# Mutational analysis of a minibinder against a YlxP-like protein

The target is a YlxP-like protein from Lentisphaerota.

Target sequence: MIVGILTLELDIPQAYSLKDKRMVLNRVRDRLRQKFNVAVAEVGENDVWNAATVGVVTVSNEQRHANRMLSTVVAYVETLRDCTVADVAMEFL

Starting binder sequence: QLEALREFLERYNRRYASGGARARRSIRRILRVLLEHLEEAEPRFARQFGADSPEVAAVRELAREVRELLA

Co-folded model of the target and the binder:
Amino acid sequence: MIVGILTLELDIPQAYSLKDKRMVLNRVRDRLRQKFNVAVAEVGENDVWNAATVGVVTVSNEQRHANRMLSTVVAYVETLRDCTVADVAMEFL
Amino acid sequence: QLEALREFLERYNRRYASGGARARRSIRRILRVLLEHLEEAEPRFARQFGADSPEVAAVRELAREVRELLA
């Protein structure tokens, strides 16, 4: 069994309040859960409206499959218009 | 494996350089997300590999370890 953990640092340049940020993050989470077999949550200690750290977790029996899925998640988030991917980290356990 | 999970949590904590109560809350969020996903994965793995498979055993063991960390 392999656990894939993707950490995304997102910029949210159009957010002007915590409410705006939450709307964007909820949309990102919902779209990721609809398209991929993943669990998603905001992680980190970020109090600013225009940035977030998002954790994406998947489990698989093969590292290649987990890697391919999480790489596809990154590519998909990069297509979104209401946030920008500032940094990516992937870990496999 | 618990060792790999602990190493990941240490690297995560260092990356955000916060320590203390906020760092513990962030780590707990990651663990809860992981636990939720493991609990959803267990029946999927049981259907795919069999309830007595090593794959299901590994899911159960990691879930147990994560529950202990959250306790």

All structures and binding effects described here are computed predictions, not measurements.

## 1. Ala17Gly

With Ala17Gly, the binder is predicted to outperform the starting design, which is the initial baseline. This loop residue has no persistent contact with the target in either form, so contacts do not explain the gain. Glycine may ease the turn between the binder's first two helices. The mutant becomes the baseline.

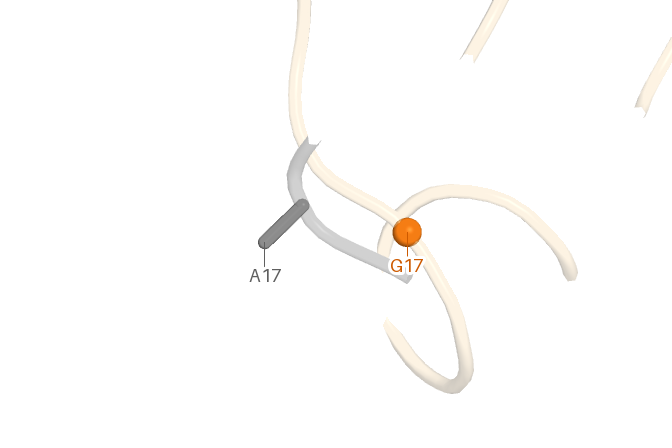
Ala17Gly, with the old side chain in gray and the new in orange; target residues, blue in these close-ups, are too distant to appear here. The close-ups each come from a single predicted structure, whose polar contacts are dashed; the text follows the consensus of the predictions, so the two can differ.

## 2. Leu34Ile

The predicted affinity of the Leu34Ile mutant comes out ahead of the baseline. In the binder's second helix, leucine rests against target Val3, whereas isoleucine meets Ile5 and Val57 on the target's strands. Binder Leu38 also gains contact with target Val59, and binder His37 a hydrogen bond to the target Asn37 backbone. Branching nearer the backbone probably fits this hydrophobic patch better. The mutation is carried forward.

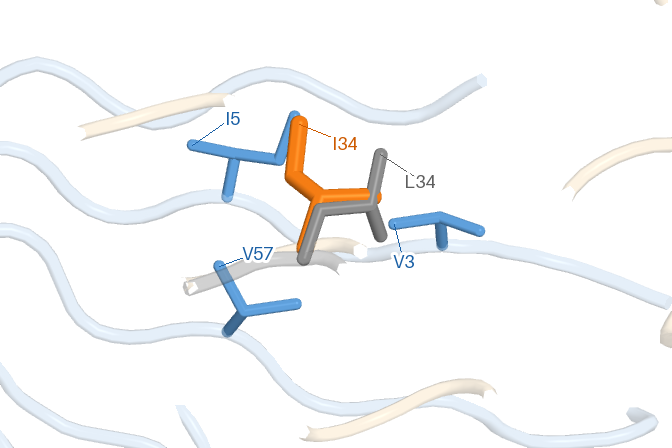
Leu34Ile beside target Val3, Ile5 and Val57.

## 3. Leu5Thr + Ile30Phe

Consider Leu5Thr + Ile30Phe. Relative to the baseline, predicted affinity is sharply lowered. Binder position 5 only grazes target Leu93 either way. Phe30 keeps target Val43 but trades Ile5 for Ala41, Gly55 and Val57, while binder Arg29 loses contact with Val43. The rigid ring may displace the second helix, or threonine may weaken the first; the pair leaves this unresolved.

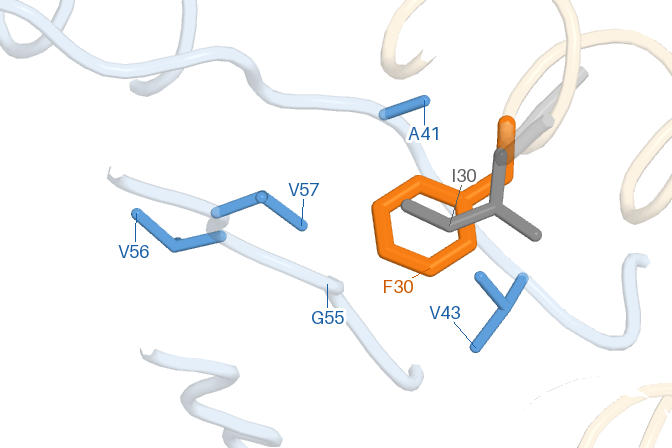
Ile30Phe near target Ala41, Val43, Gly55 and Val57, with the old binder overlaid on the new pose.

## 4. Glu40Arg

With Glu40Arg, the binder is predicted to underperform the baseline. Glu40, in the second helix, forms a salt bridge with target Arg33. Arginine gains a hydrogen bond to the target Val38 backbone but brings its positive charge close to Arg33. In this pose, exchanging attraction for repulsion probably outweighs the new bond.

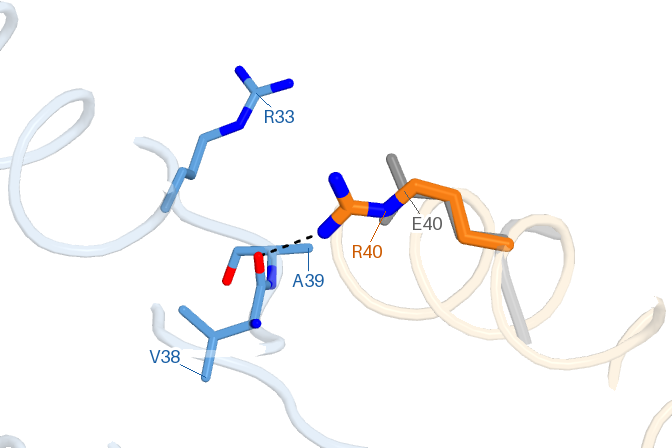
Glu40Arg beside target Arg33, Val38 and Ala39.

## 5. Arg29Thr + Ala58Met

The predicted affinity of the Arg29Thr + Ala58Met mutant falls far behind the baseline. Binder Arg29 lies against target Val43, hydrogen-bonds to the Gly44 backbone and pairs with Glu45. Threonine retains only the Val43 contact. Position 58, in the binder's third helix, touches target Met1 before and after. The lost polar interactions are the likelier cause, although neither mutation is isolated.

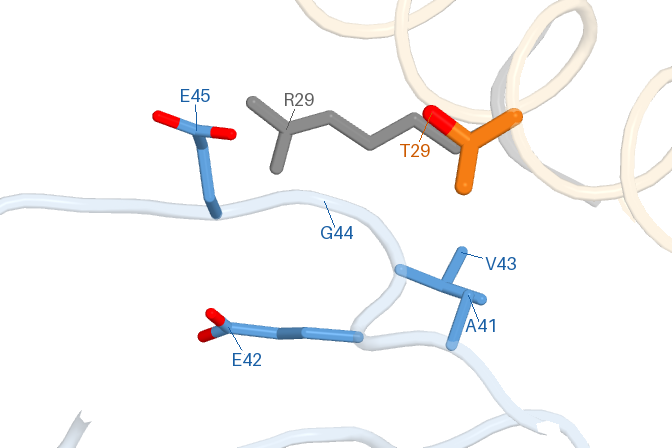
Arg29Thr beside target Val43, Gly44 and Glu45.

## 6. Tyr12Phe

Consider Tyr12Phe. Predicted affinity is neither appreciably raised nor lowered. In the binder's first helix, tyrosine brushes target Thr7 and Val43, while phenylalanine settles against Val43. The hydroxyl group therefore appears to contribute little. The baseline keeps tyrosine.

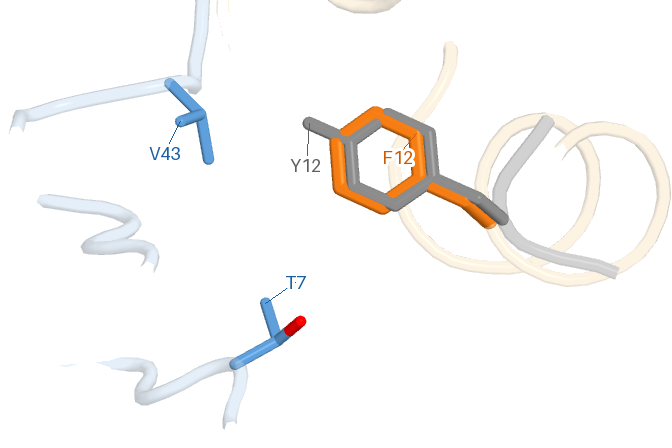
Tyr12Phe beside target Thr7 and Val43.

## 7. Leu2Ala

With Leu2Ala, the binder is predicted to perform much like the baseline. Neither side chain, at the start of the first helix, makes lasting contact with the target, which is consistent with the neutral result. The mutation is not retained.

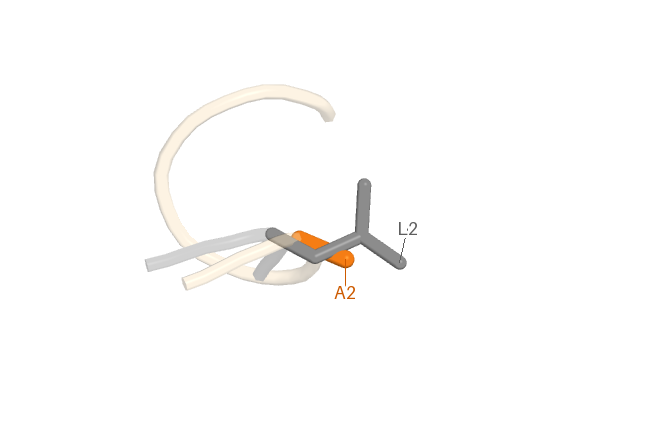
Leu2Ala, with no target residue near enough to be shown.

## 8. Arg11Glu

The computed affinity of the Arg11Glu mutant comes out far behind the baseline. Arg11 reaches from the binder's first helix to form a salt bridge with Glu91 on a target strand. Glutamate cannot pair with another carboxylate and makes no stable target contact. More distant contacts also lapse, including binder Phe45 with target Met1, suggesting that the bridge helps seat the whole binder.

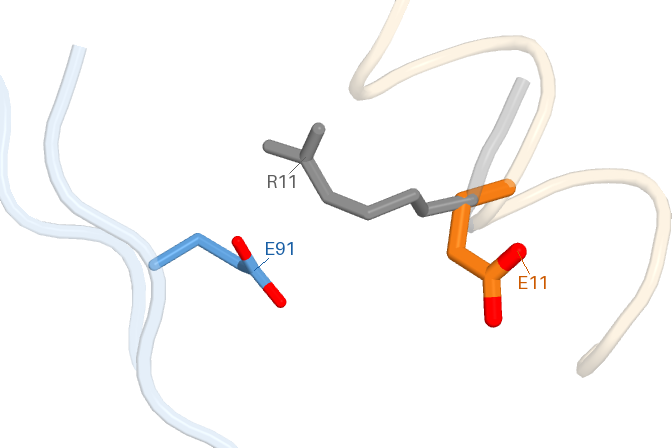
Arg11Glu beside target Glu91.

## 9. Tyr12Pro + Glu40Pro

Consider Tyr12Pro + Glu40Pro. Predicted affinity is greatly lowered. The baseline has light contacts from Tyr12 to target Thr7 and Val43 and a salt bridge from Glu40 to target Arg33, but the mutant cannot be placed reliably on the target. Proline lacks the amide hydrogen needed within a helix, so either substitution, or both, may distort the two main binding helices.

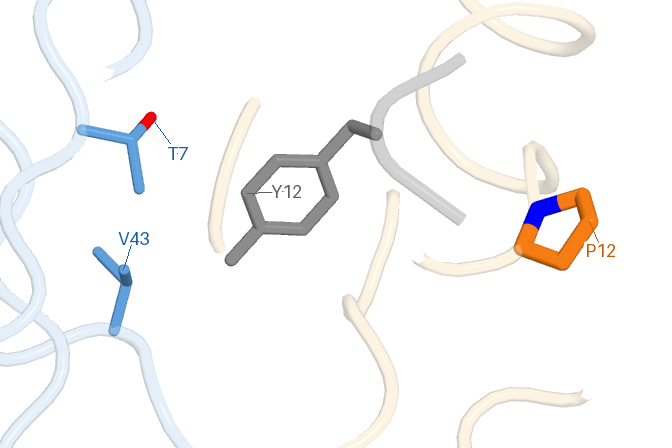
Tyr12Pro near target Thr7 and Val43, with the mutant overlaid on the earlier design's pose.

## 10. Arg29His

With Arg29His, the binder is predicted to underperform the baseline by a wide margin. Like threonine, histidine touches target Val43 but loses both the Gly44 backbone bond and the Glu45 salt bridge. Binder Ser26 again loses its hydrogen bond to the Val43 backbone. This single mutation supports the inference that the target loop calls for the reach and charge of arginine.

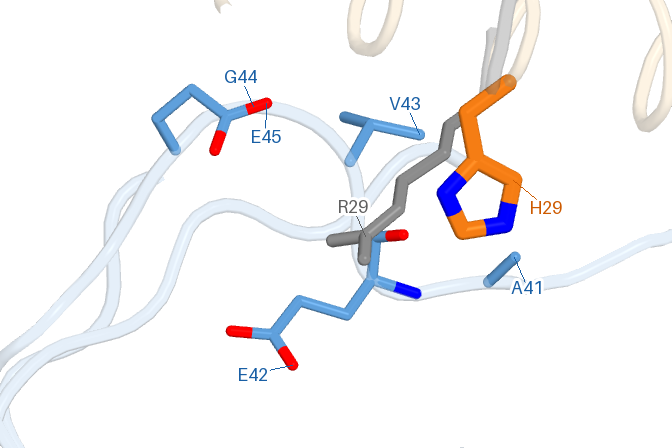
Arg29His beside target Val43, Gly44 and Glu45.

## 11. Arg22Leu + Ala41Val

The predicted affinity of the Arg22Leu + Ala41Val mutant trails the baseline. Early in the binder's second helix, Leu22 stays against target Glu45 but gives up arginine's salt bridge with Asp47. Farther along, Val41 touches target Val59 as alanine does, but binder Leu38 loses Val59 and binder Phe45 loses target Met1. Crowding by valine could contribute, as could the lost charge.

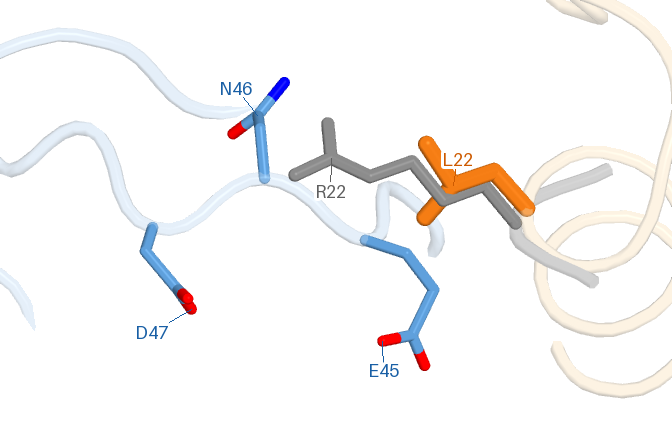
Arg22Leu beside target Glu45, Asn46 and Asp47.

## 12. Arg11Gln

Consider Arg11Gln. Relative to the baseline, modelled affinity is steeply lowered. Glutamine only skims target Glu91 and cannot form a salt bridge. Since a neutral residue also fares badly, the penalty at binder position 11 probably reflects the missing ion pair and not merely repulsion between acids.

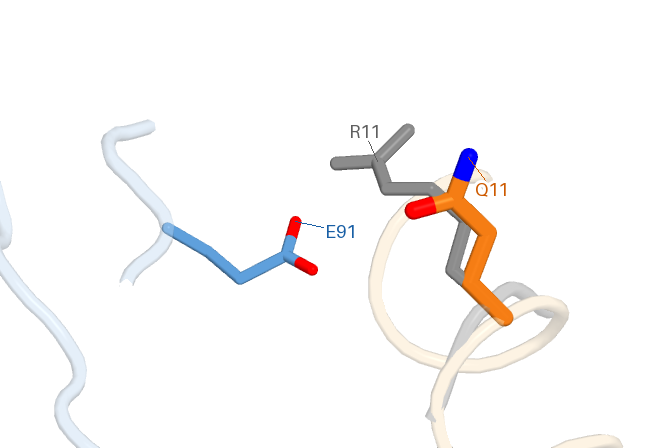
Arg11Gln beside target Glu91.

## 13. Ala4Trp

With Ala4Trp, the binder is predicted to fall well short of the baseline. Alanine, in the first helix, lightly touches the target's terminal Leu93, and tryptophan engages it more fully. However, binder Leu38 loses target Val59 and binder Phe45 loses target Met1. The bulky ring may gain its local contact by shifting the binder away from others.

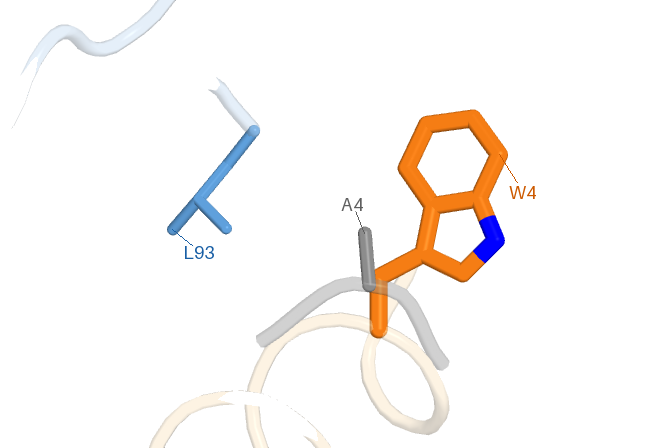
Ala4Trp beside target Leu93.

## 14. Arg11Ala + Ile34Leu

The predicted affinity of the Arg11Ala + Ile34Leu mutant comes out far behind the baseline. Binder Ala11 has no lasting target contact to replace the Glu91 salt bridge, and Leu34 returns from target Ile5 and Val57 to Val3. Both changes probably cost something, given the single mutants at these positions, but their shares are unknown.

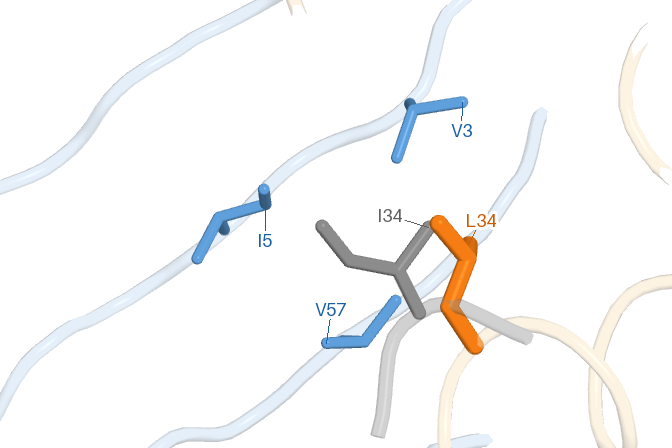
Ile34Leu beside target Val3, Ile5 and Val57.

## 15. Arg22Tyr + His37Ile

Consider Arg22Tyr + His37Ile. Predicted affinity is essentially unchanged from the baseline. Binder Tyr22 keeps target Glu45 but lacks the Asp47 salt bridge. Binder Ile37 loses histidine's hydrogen bonds to the target Asn37 and Val59 backbones, and its Ala39 contact, yet still lies against Val38, Val57, Thr58 and Val59. Either these losses matter little or hydrophobic burial offsets them. Neither mutation is kept.

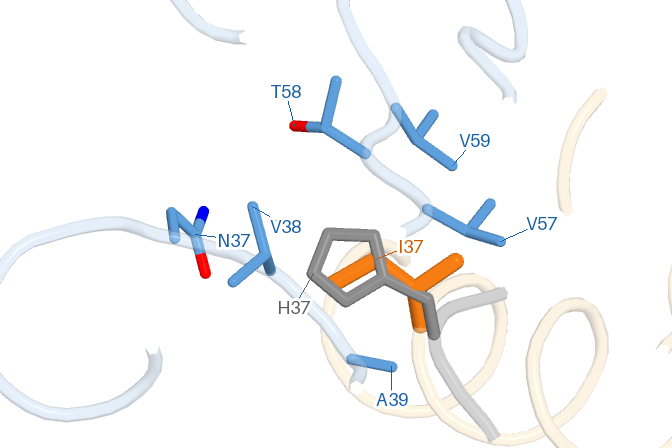
His37Ile among target Asn37, Val38, Ala39, Val57, Thr58 and Val59.

## 16. Val33Pro

With Val33Pro, the binder is predicted to perform far below the baseline. Valine, midway along the second helix, nestles against target Ala39, Ala41 and Val57, whereas proline retains only Ala41. The substitution probably both thins the central hydrophobic contact and strains the helix that presents it.

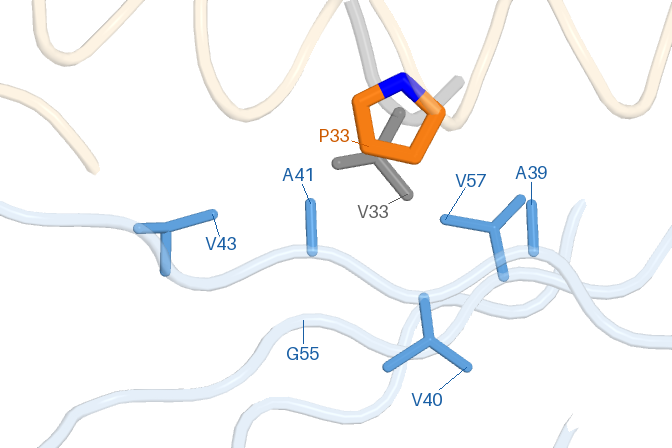
Val33Pro beside target Ala39, Ala41 and Val57.

## 17. Arg22Asn + Ile34Val

The computed affinity of the Arg22Asn + Ile34Val mutant lags far behind the baseline. Binder Asn22 touches target Glu45 without bridging to Asp47. Binder Val34, one methylene shorter than isoleucine, keeps target Val57 but no longer reaches Ile5. Because mutant 15 tolerates losing the same bridge, the shortened side chain at 34 is a plausible cause, though asparagine's poor helix propensity may also contribute.

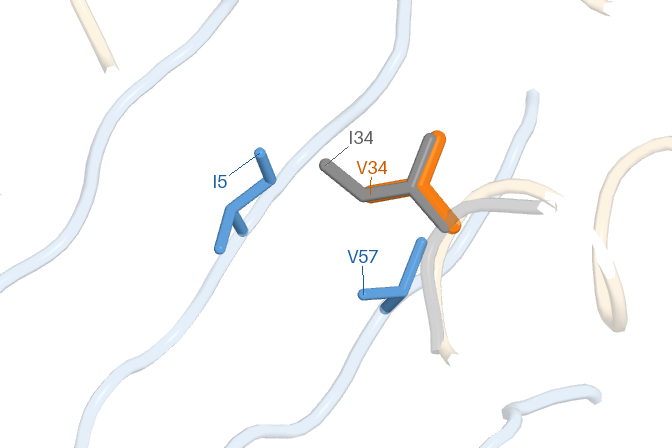
Ile34Val beside target Ile5 and Val57.

## 18. Ile30Met + Glu40Arg

Consider Ile30Met + Glu40Arg. Relative to the baseline, predicted affinity is raised. Binder Met30 keeps isoleucine's contacts with target Ile5 and Val43. Binder Arg40 gives up the salt bridge with target Arg33, but now hydrogen-bonds to target Asn37 as well as the Val38 backbone, without the close approach of like charges seen in mutant 4. Binder Tyr16 and His37 gain hydrogen bonds to target Asp87 and Asn37, respectively, while binder Phe45 shifts from target Val59 to Asn61.

Since Glu40Arg alone is unfavorable, the gain appears to depend on Met30, whose flexibility may permit a better seating. Methionine is not tested alone, so arginine may help in this setting or merely be tolerated. Both mutations are carried forward.

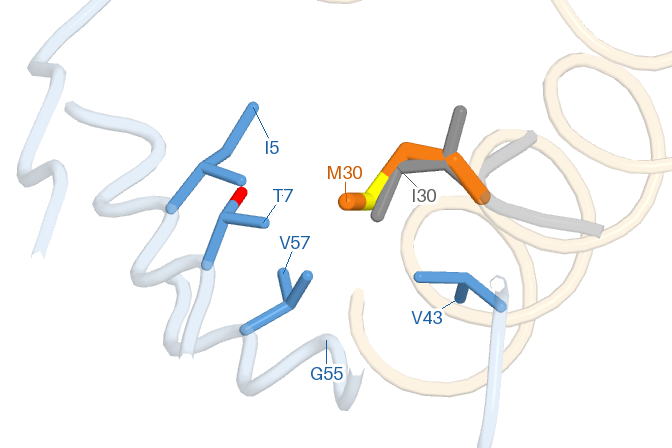
Ile30Met among target Ile5, Thr7, Val43, Gly55 and Val57.

## The final design and the target's preferences

Mutant 18 is the best design overall, carrying Ala17Gly + Ile30Met + Leu34Ile + Glu40Arg. Its interface is modelled with confidence, and it is predicted to bind far better than the starting design.

Final binder sequence: QLEALREFLERYNRRYGSGGARARRSIRRMLRVILEHLERAEPRFARQFGADSPEVAAVRELAREVRELLA

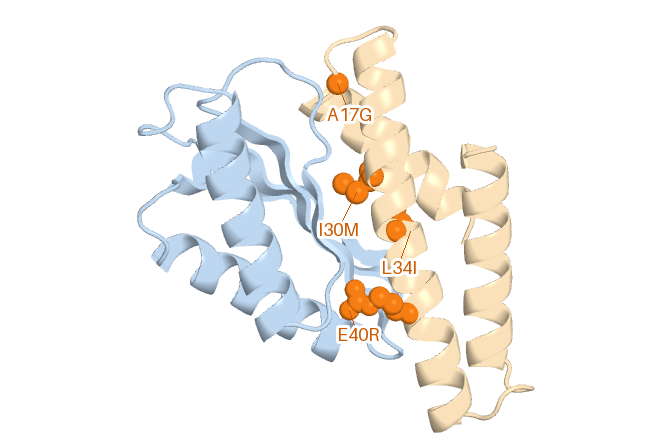
The final complex, with the target in pale blue, the binder in pale orange and the side chains that differ from the start as orange spheres.

The predictions favor a hydrophobic center on the binder's second helix, fitted to the target's strands. Ile34 spans target Ile5 and Val57, Val33 covers target Ala39, Ala41 and Val57, and Met30, favored in combination with Arg40, lies against target Ile5 and Val43. Shape seems to matter more than bulk, since designs with leucine or valine at 34, or phenylalanine at 30, fare worse.

Around this center, the predictions favor long, positive side chains facing the target's acids, above all binder Arg11 for target Glu91 and binder Arg29 for the Gly44 backbone and Glu45. Glycine is preferred at loop position 17. There is more latitude at binder positions 2 and 12, and at 22 and 37 when tyrosine and isoleucine are introduced together.

The changes to avoid, on these predictions, are removing the positive charge at binder position 11 or 29, placing proline within the binding helices, adding a bulky ring at position 4, and introducing arginine at 40 on its own, where it lies close to target Arg33.